# Substitutions in a minibinder against an MmcQ/YjbR family protein

The target is an MmcQ/YjbR family DNA-binding protein from Cystobacterineae: MAARKQIAKPVKRKVRLTVDDVRELALALPATEERPSYGTPGFRVSDKLFARVLDDDSIVIKVDFDHREALLQTQPDVFRVTPHYQDWPMVIVQLTTVTRPLLQSLLKEAWRRCASAKVLKAELPSSPETPAPRTVKKAPARKRSPARKA

The starting binder has 69 residues: MAKKKKKKKKKLSKKEIKEFLRGFLEVQFDSEEEFLRMQRRFIKHHGSSKEIQKIFKLLYKLFKKRQAQ

Here is the predicted structure of the unmutated complex.
Amino acid sequence: MAARKQIAKPVKRKVRLTVDDVRELALALPATEERPSYGTPGFRVSDKLFARVLDDDSIVIKVDFDHREALLQTQPDVFRVTPHYQDWPMVIVQLTTVTRPLLQSLLKEAWRRCASAKVLKAELPSSPETPAPRTVKKAPARKRSPARKA
Amino acid sequence: MAKKKKKKKKKLSKKEIKEFLRGFLEVQFDSEEEFLRMQRRFIKHHGSSKEIQKIFKLLYKLFKKRQAQ
């Protein structure tokens, strides 16, 4: 099947992204579940929320504070933060202006930061396999002392 | 001198506190630095009442437990 050429003129009517696009992109990430959060769709991996739908036009995605600041400064028509989210490492993404590749990249990064080592190992087969057996080095042999008469 | 404690900035309602706590249980932090930055920003914007301090002591313990898992 030939790749669908994008010969269409994307120009006139910008095709904004929708919540269904968010679902498609988020659920394509390994081990991702959709579950409501605050009454709207939320996306989690390893029991950690990395993105949540706010309404038909916006979602919130986990992002560290320094990256958030850069996004807010460079693309204020795409990214914003409200007082509710100001102190969370999250940024609101406007679905009407964000491009699909940018949204996909942001979701993947948020997912990667939330995914457990087990999930990342399944995605990247080079991961060591099990948690270390844990020998703190060498525990001193504990011995049952017989009786001590003192 | 009159010592009065004031109503500093608008304090959070119980609903707002519940929403914040639900967010904390749902969204986890990648590092202690990230947690502490969130805490400092929160306090800067909402103040540091005794209730808020107590909540953050509990939240920090939860954060540390989740990191150990």

The site on the target includes a stretch running from His84 through Tyr85, Gln86, Asp87, Trp88 and Pro89 to Met90. Around it lie Tyr38 in a loop, the strand residues Lys48, Leu49, Arg52 and Lys62, and the helical residues Phe65, Asp66 and Arg113. The binder meets this surface with its first two helices and the loop between them.

Every structure and outcome here is a computed prediction, with no experimental measurement behind it. Each design is made from the working design, the best one so far, and compared with it.

## Design 1: F29L

Binder Phe29 sits in the connecting loop, against target Trp88 and Pro89. With leucine in its place, the modelled interface improves greatly, and F29L is carried forward.

Leu29 keeps both partners, while binder Glu26 loses its packing on target Leu49. The contacts alone do not explain so large a gain, but a smaller, branched hydrophobic group may settle against the tryptophan and proline more easily than a rigid ring.

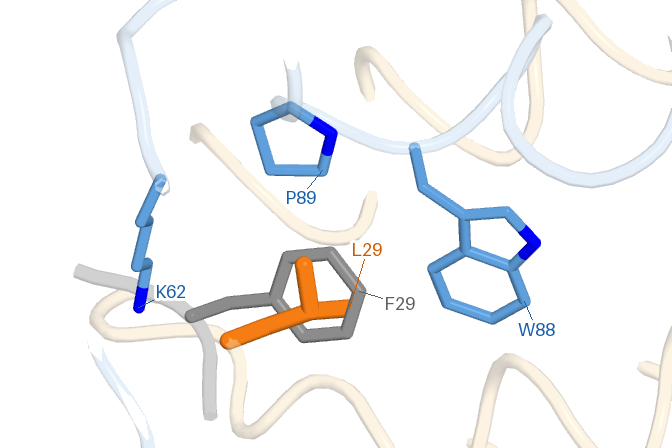
F29L near target Lys62, Trp88 and Pro89, with the old side chain in gray, the new one in orange and target residues in blue. The close-ups each come from a single predicted structure, whose polar contacts are dashed; the text follows the consensus of the predictions, so the two can differ.

## Design 2: F20L

Phe20, in the binder's first helix, also leans on target Trp88. Changing it to leucine is computed to be favorable, and the substitution joins the working design.

Leu20 still packs on Trp88, so any advantage probably lies in fit. Leucine is also a good helix former, which could help at this position.

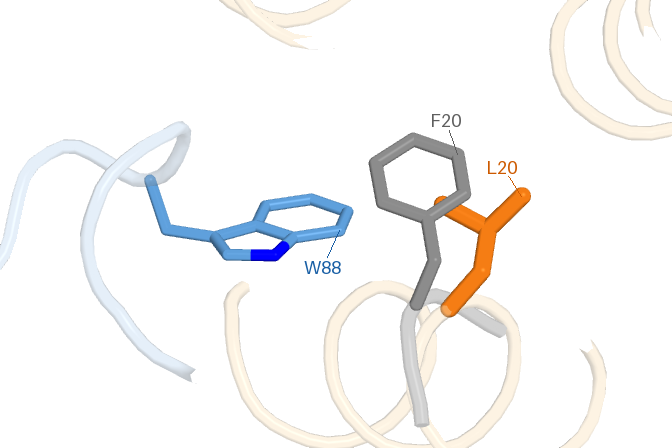
F20L beside target Trp88.

## Design 3: G23Q and D30P

Binder Gly23, in the first helix, only grazes target His84 and Trp88. Binder Asp30, in the loop, forms salt bridges with target Lys48, Lys62 and Arg113. When they become glutamine and proline, the modelled interaction gets much weaker, and neither is kept.

Gln23 packs on and hydrogen-bonds to both His84 and Trp88, but Pro30 gives up the salt bridges and scarcely reaches Arg113. Binder Glu26 also loses a hydrogen bond to His84. Proline may force the loop into an awkward shape, or glutamine may be too polar for its surroundings; the pair does not separate these possibilities.

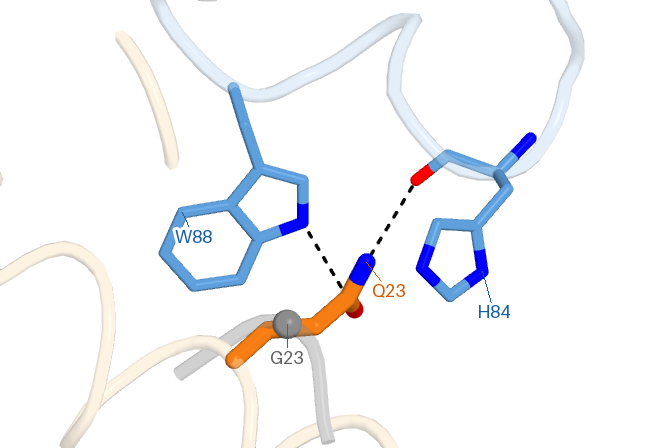
G23Q with target His84 and Trp88.

## Design 4: E26D and Q28F

Glu26 ends the binder's first helix, where it packs on target Tyr38 and Tyr85, pairs with Arg52, and hydrogen-bonds to His84 and Tyr85. Binder Gln28, in the loop, lies on target Lys48 and hydrogen-bonds to the backbone of Leu49. Substituting aspartate and phenylalanine leaves the modelled interface about as good as before, so the working design stands.

The shorter Asp26 reaches only Tyr38. Phe28 packs on Lys48 and Cys114, and retains the bond from its own backbone to Lys62. New packing may offset the lost polar contacts, or neither change may matter much.

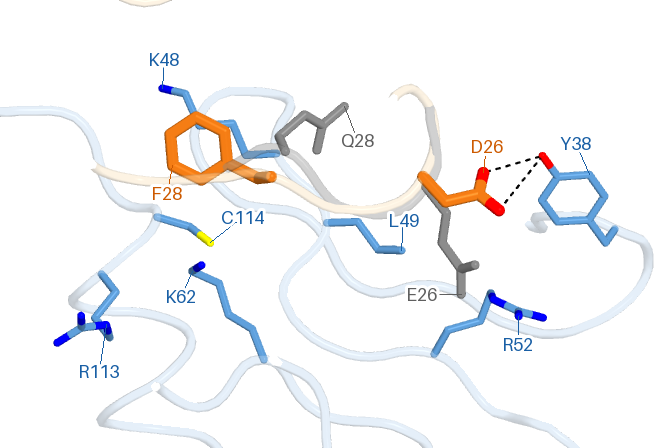
Q28F and E26D among target Tyr38, Lys48, Leu49, Arg52, Lys62, Arg113 and Cys114.

## Design 5: M38F

In the working design, Met38 of the binder's second helix rests on target Trp88. The predicted effect of phenylalanine here is strongly negative, and methionine stays.

Phe38 contacts Asp87 as well as Trp88. Meanwhile binder Glu26 trades target Arg52 for Arg44 and loses its hydrogen bonds to His84 and Tyr85. A stiff ring may be unable to follow the surface as methionine does, shifting the binder on the site.

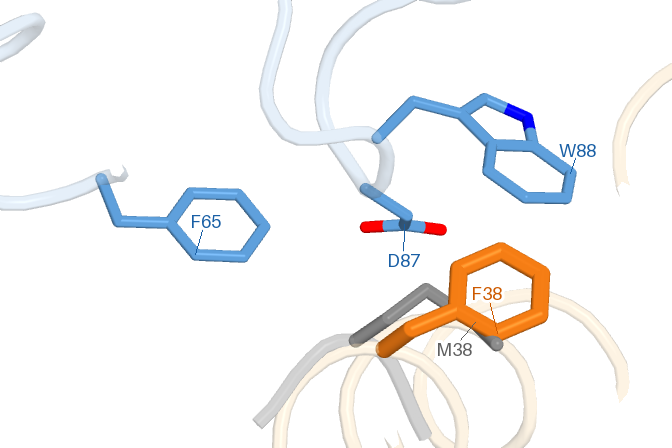
M38F near target Phe65, Asp87 and Trp88.

## Design 6: G23L and F42Y

Binder Gly23 makes only glancing contact with target His84 and Trp88, and Phe42, in the second helix, packs on target Asp87. With leucine at 23 and tyrosine at 42, the modelled interaction gets stronger. Both substitutions enter the working design.

Leu23 packs on His84, Tyr85 and Trp88, whereas Tyr42 hardly meets Asp87. Binder Glu19 gains packing on His84, and Glu26 regains Leu49 while losing its hydrogen bond to His84 and its packing on Tyr85. Filling the space beside the target's rings with a helix-friendly hydrophobic residue is a plausible explanation, although tyrosine's share cannot be separated out.

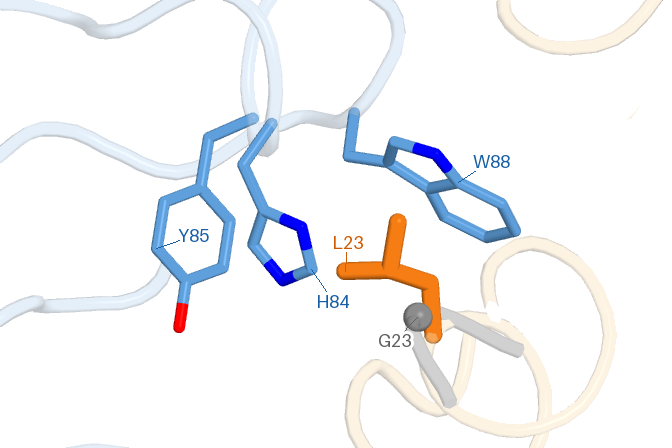
G23L with target His84, Tyr85 and Trp88.

## Design 7: M38F again

Binder Met38, still lying on target Trp88, is changed to phenylalanine in this updated background. The substitution is computed to be highly unfavorable and is dropped.

The ring again touches Asp87 and Trp88. This time binder Phe24 gains contact with Trp88, and Val27 loses target Pro89. The surrounding adjustments differ from those in design 5, which suggests that the trouble lies with the ring itself.

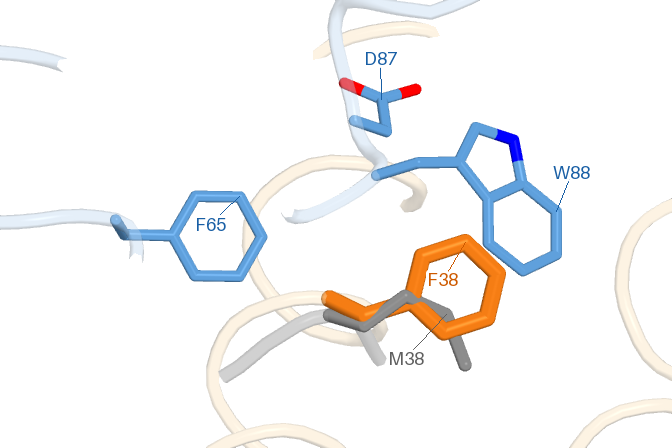
M38F in the updated binder, near target Phe65, Asp87 and Trp88.

## Design 8: E19A and D30E

Binder Glu19, in the first helix, packs on and hydrogen-bonds to target His84, while Asp30 bridges to target Lys62 and Arg113. Alanine at 19 together with glutamate at 30 has essentially no predicted effect, and the pair is not adopted.

Ala19 only brushes His84. The longer Glu30 pairs with Lys48 and Lys62 and lets go of Arg113. This basic patch seems to offer an acid alternative partners, and the bond from Glu19 looks dispensable unless the two changes cancel.

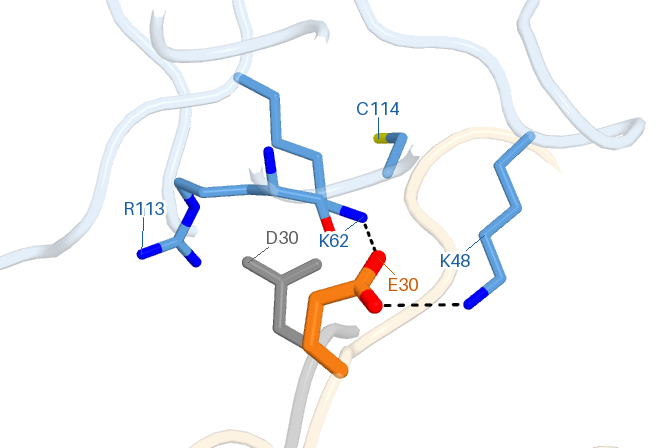
D30E among target Lys48, Lys62, Arg113 and Cys114.

## Design 9: H46N

His46, in the binder's second helix, is at the fringe of the interface and just grazes target Asp87. With asparagine there, the modelled interaction is about as strong as before, so histidine remains.

Asn46 is equally marginal. Exchanging polar residues this far out probably leaves little to gain or lose.

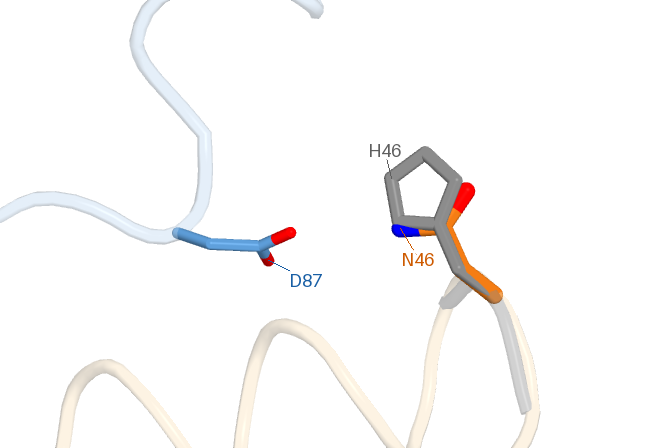
H46N near target Asp87, with the old binder laid onto the new pose.

## Design 10: H45L

The neighboring binder residue, His45, packs on target Gln86 and Asp87 and hydrogen-bonds to Asp87. On substitution by leucine, the modelled interface deteriorates sharply, and the change is discarded.

Leu45 finds no consistent partner. The losses extend to the first helix, where Leu23 leaves target Tyr85 and Glu26 leaves Tyr38 and Arg52. Leucine's side chain cannot hydrogen-bond to a carboxylate, so the likely reason is the loss of a polar anchor that helps position the whole binder.

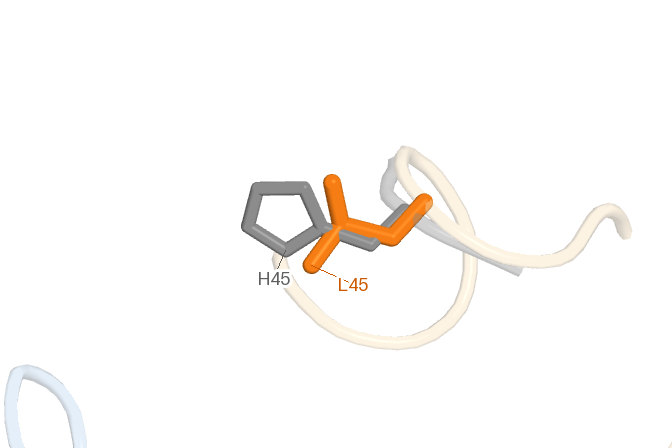
H45L, with the old binder laid onto the new pose and no target residue close enough to be drawn.

## Design 11: M38F and K61R

Here phenylalanine replaces binder Met38, on target Trp88, and arginine replaces Lys61, which lies in the binder's third helix without a regular target contact. The modelled interaction becomes far weaker, leaving the working design as it was.

Arg61 does not engage the target either. Phe38 sits on Asp87 and Trp88, binder Leu29 loses Trp88, and Glu26 swaps Arg52 for Arg44. Since M38F alone is strongly unfavorable in the models, it is sufficient to account for the result.

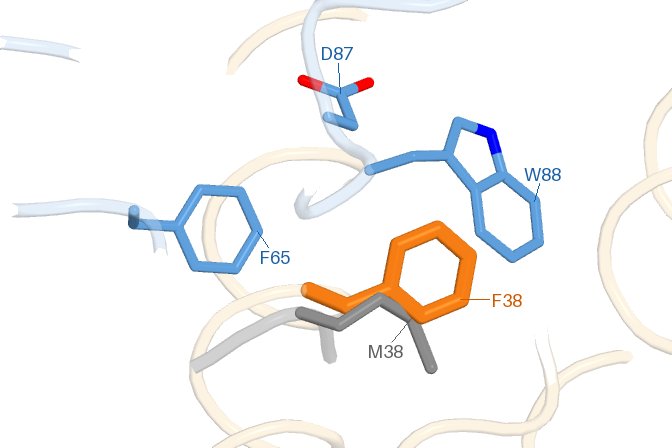
M38F beside target Phe65, Asp87 and Trp88.

## Design 12: M38Q

Glutamine is close to methionine in length and flexibility, but ends in a polar amide. Putting it in place of binder Met38, against target Trp88, has a large negative predicted effect. Methionine is retained.

Gln38 still packs on Trp88, and binder Phe24 gains contact with it, so no lost contact explains the drop. Burying an amide against the indole may cost hydration that nothing repays. Position 38 appears to need nonpolar character as well as a suitable shape.

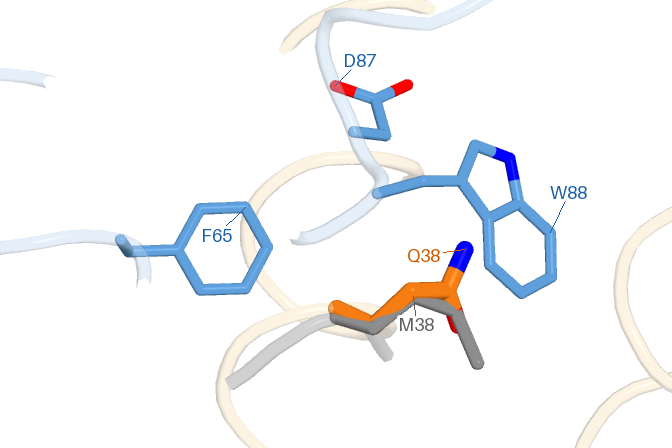
M38Q near target Phe65, Asp87 and Trp88.

## Design 13: D30W and R37F

Binder Asp30 pairs with target Lys62 and Arg113. Binder Arg37, in the second helix, lies on target Phe65 and forms a salt bridge with Asp66. Converting them to tryptophan and phenylalanine is computed to be very unfavorable, and neither goes forward.

Trp30 spreads over Lys62, Val63, Asp64, Ala110, Arg113 and Cys114. Phe37 keeps Phe65 but cannot pair with Asp66. Despite the broader packing and a new salt bridge from binder Arg41 to target Asp87, bulky rings seem a poor exchange for these charges. Either substitution could be responsible.

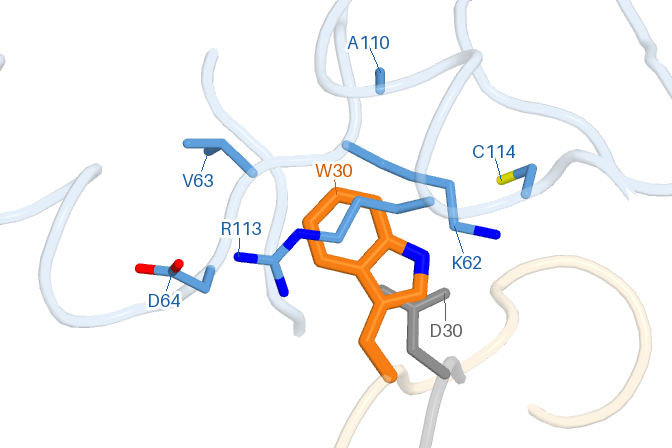
D30W against target Lys62, Val63, Asp64, Ala110, Arg113 and Cys114.

## Design 14: D30I

Binder Asp30, with its salt bridges to target Lys62 and Arg113, now becomes isoleucine on its own. The modelled interface neither improves nor deteriorates appreciably, and aspartate stays.

Ile30 packs on Arg113. Nearby, the backbone of binder Val27 gains a hydrogen bond to Lys62, and Gln28 gains one to the backbone of target Asp47. These may compensate, or the salt bridges may be worth little. Either way, lost charge at 30 is unlikely to be the whole explanation for designs 3 and 13.

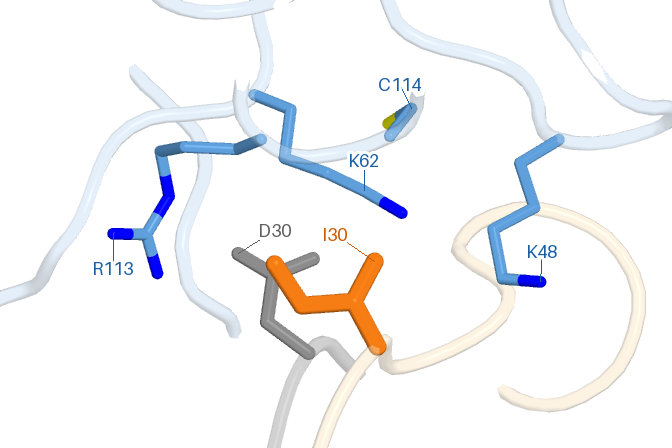
D30I among target Lys48, Lys62, Arg113 and Cys114.

## Design 15: L29N and R66S

Binder Leu29 packs on target Trp88 and Pro89, and binder Arg66, in the third helix, has only a passing contact with target Asp47. With asparagine and serine at these positions, the modelled interface deteriorates severely. The working design keeps both of its residues.

Asn29 leaves Trp88 and hardly touches Pro89, while Ser66 has no stable partner. Binder Leu23 also loses target Tyr85, and Asp30 loses Lys62. The loss of hydrophobic packing at 29 is the likelier cause, consistent with that position's sensitivity in design 1, though R66S is not tested alone.

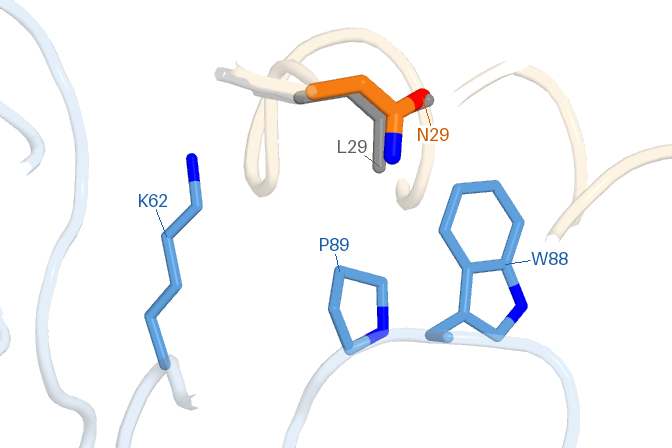
L29N near target Lys62, Trp88 and Pro89.

## Design 16: M38Y

Tyrosine, an aromatic ring with a hydroxyl group, replaces binder Met38 at its contact with target Trp88. The predicted effect is heavily negative, and the substitution is set aside.

The model cannot place this design reliably, so there are no new contacts to interpret. Tyrosine may combine the bulk of phenylalanine with some of the polarity of glutamine, both of which fare poorly here.

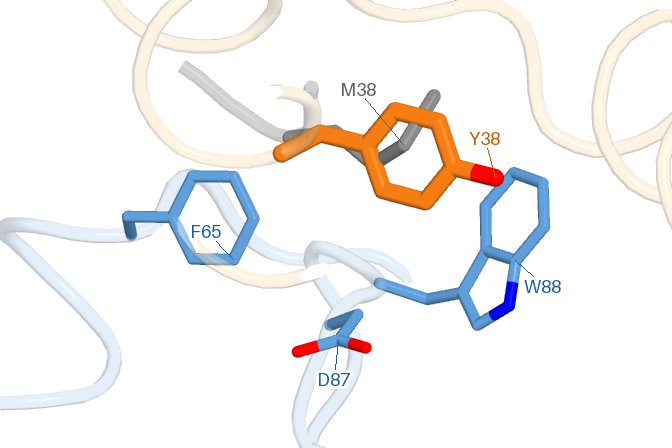
M38Y with target Phe65, Asp87 and Trp88.

## The final design and what the target wants

The best design overall is design 6, which carries F20L, G23L, F29L and F42Y. Its modelled interface is far better than the starting one and is predicted with confidence.

Its sequence is: MAKKKKKKKKKLSKKEIKELLRLFLEVQLDSEEEFLRMQRRYIKHHGSSKEIQKIFKLLYKLFKKRQAQ

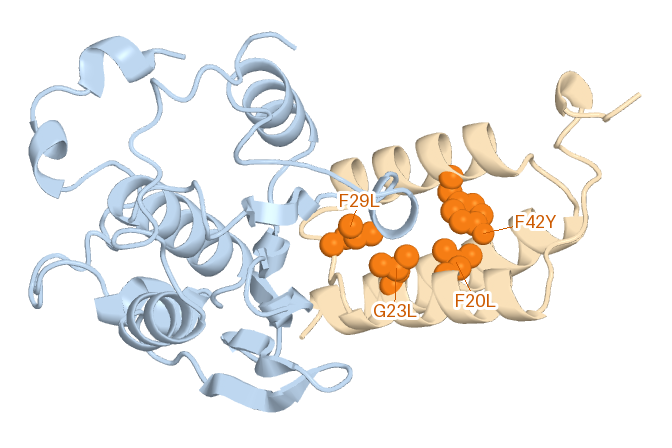
The whole final complex, with the target in pale blue, the binder in pale orange and the side chains that differ from the start as orange spheres.

The predictions favor a cluster of moderately sized, nonpolar side chains around target Trp88, supplied by binder Leu20, Leu23, Val27, Leu29 and Met38. Leucine is preferred to phenylalanine at 20 and especially at 29. At 23 it also covers His84 and Tyr85, though its benefit is seen only alongside F42Y. Position 38 is particularly demanding, with methionine far ahead of phenylalanine, tyrosine and glutamine.

Around that cluster, the models favor histidine at binder position 45, where it can hydrogen-bond to target Asp87. Binder Arg37, spanning target Phe65 and Asp66, is prudent to keep, although it is never changed alone. There is more latitude at 30, which accepts isoleucine in place of aspartate, and at 46. Paired substitutions suggest some freedom at 19, 26 and 28 as well.

The changes to avoid, by these predictions, are aromatic or polar residues at 38 and leucine at 45, and probably a polar residue at 29 and proline or tryptophan at 30. Extra contacts are no guarantee of a better modelled interface; this target appears to reward a close nonpolar fit around Trp88, held in position by well-placed polar partners.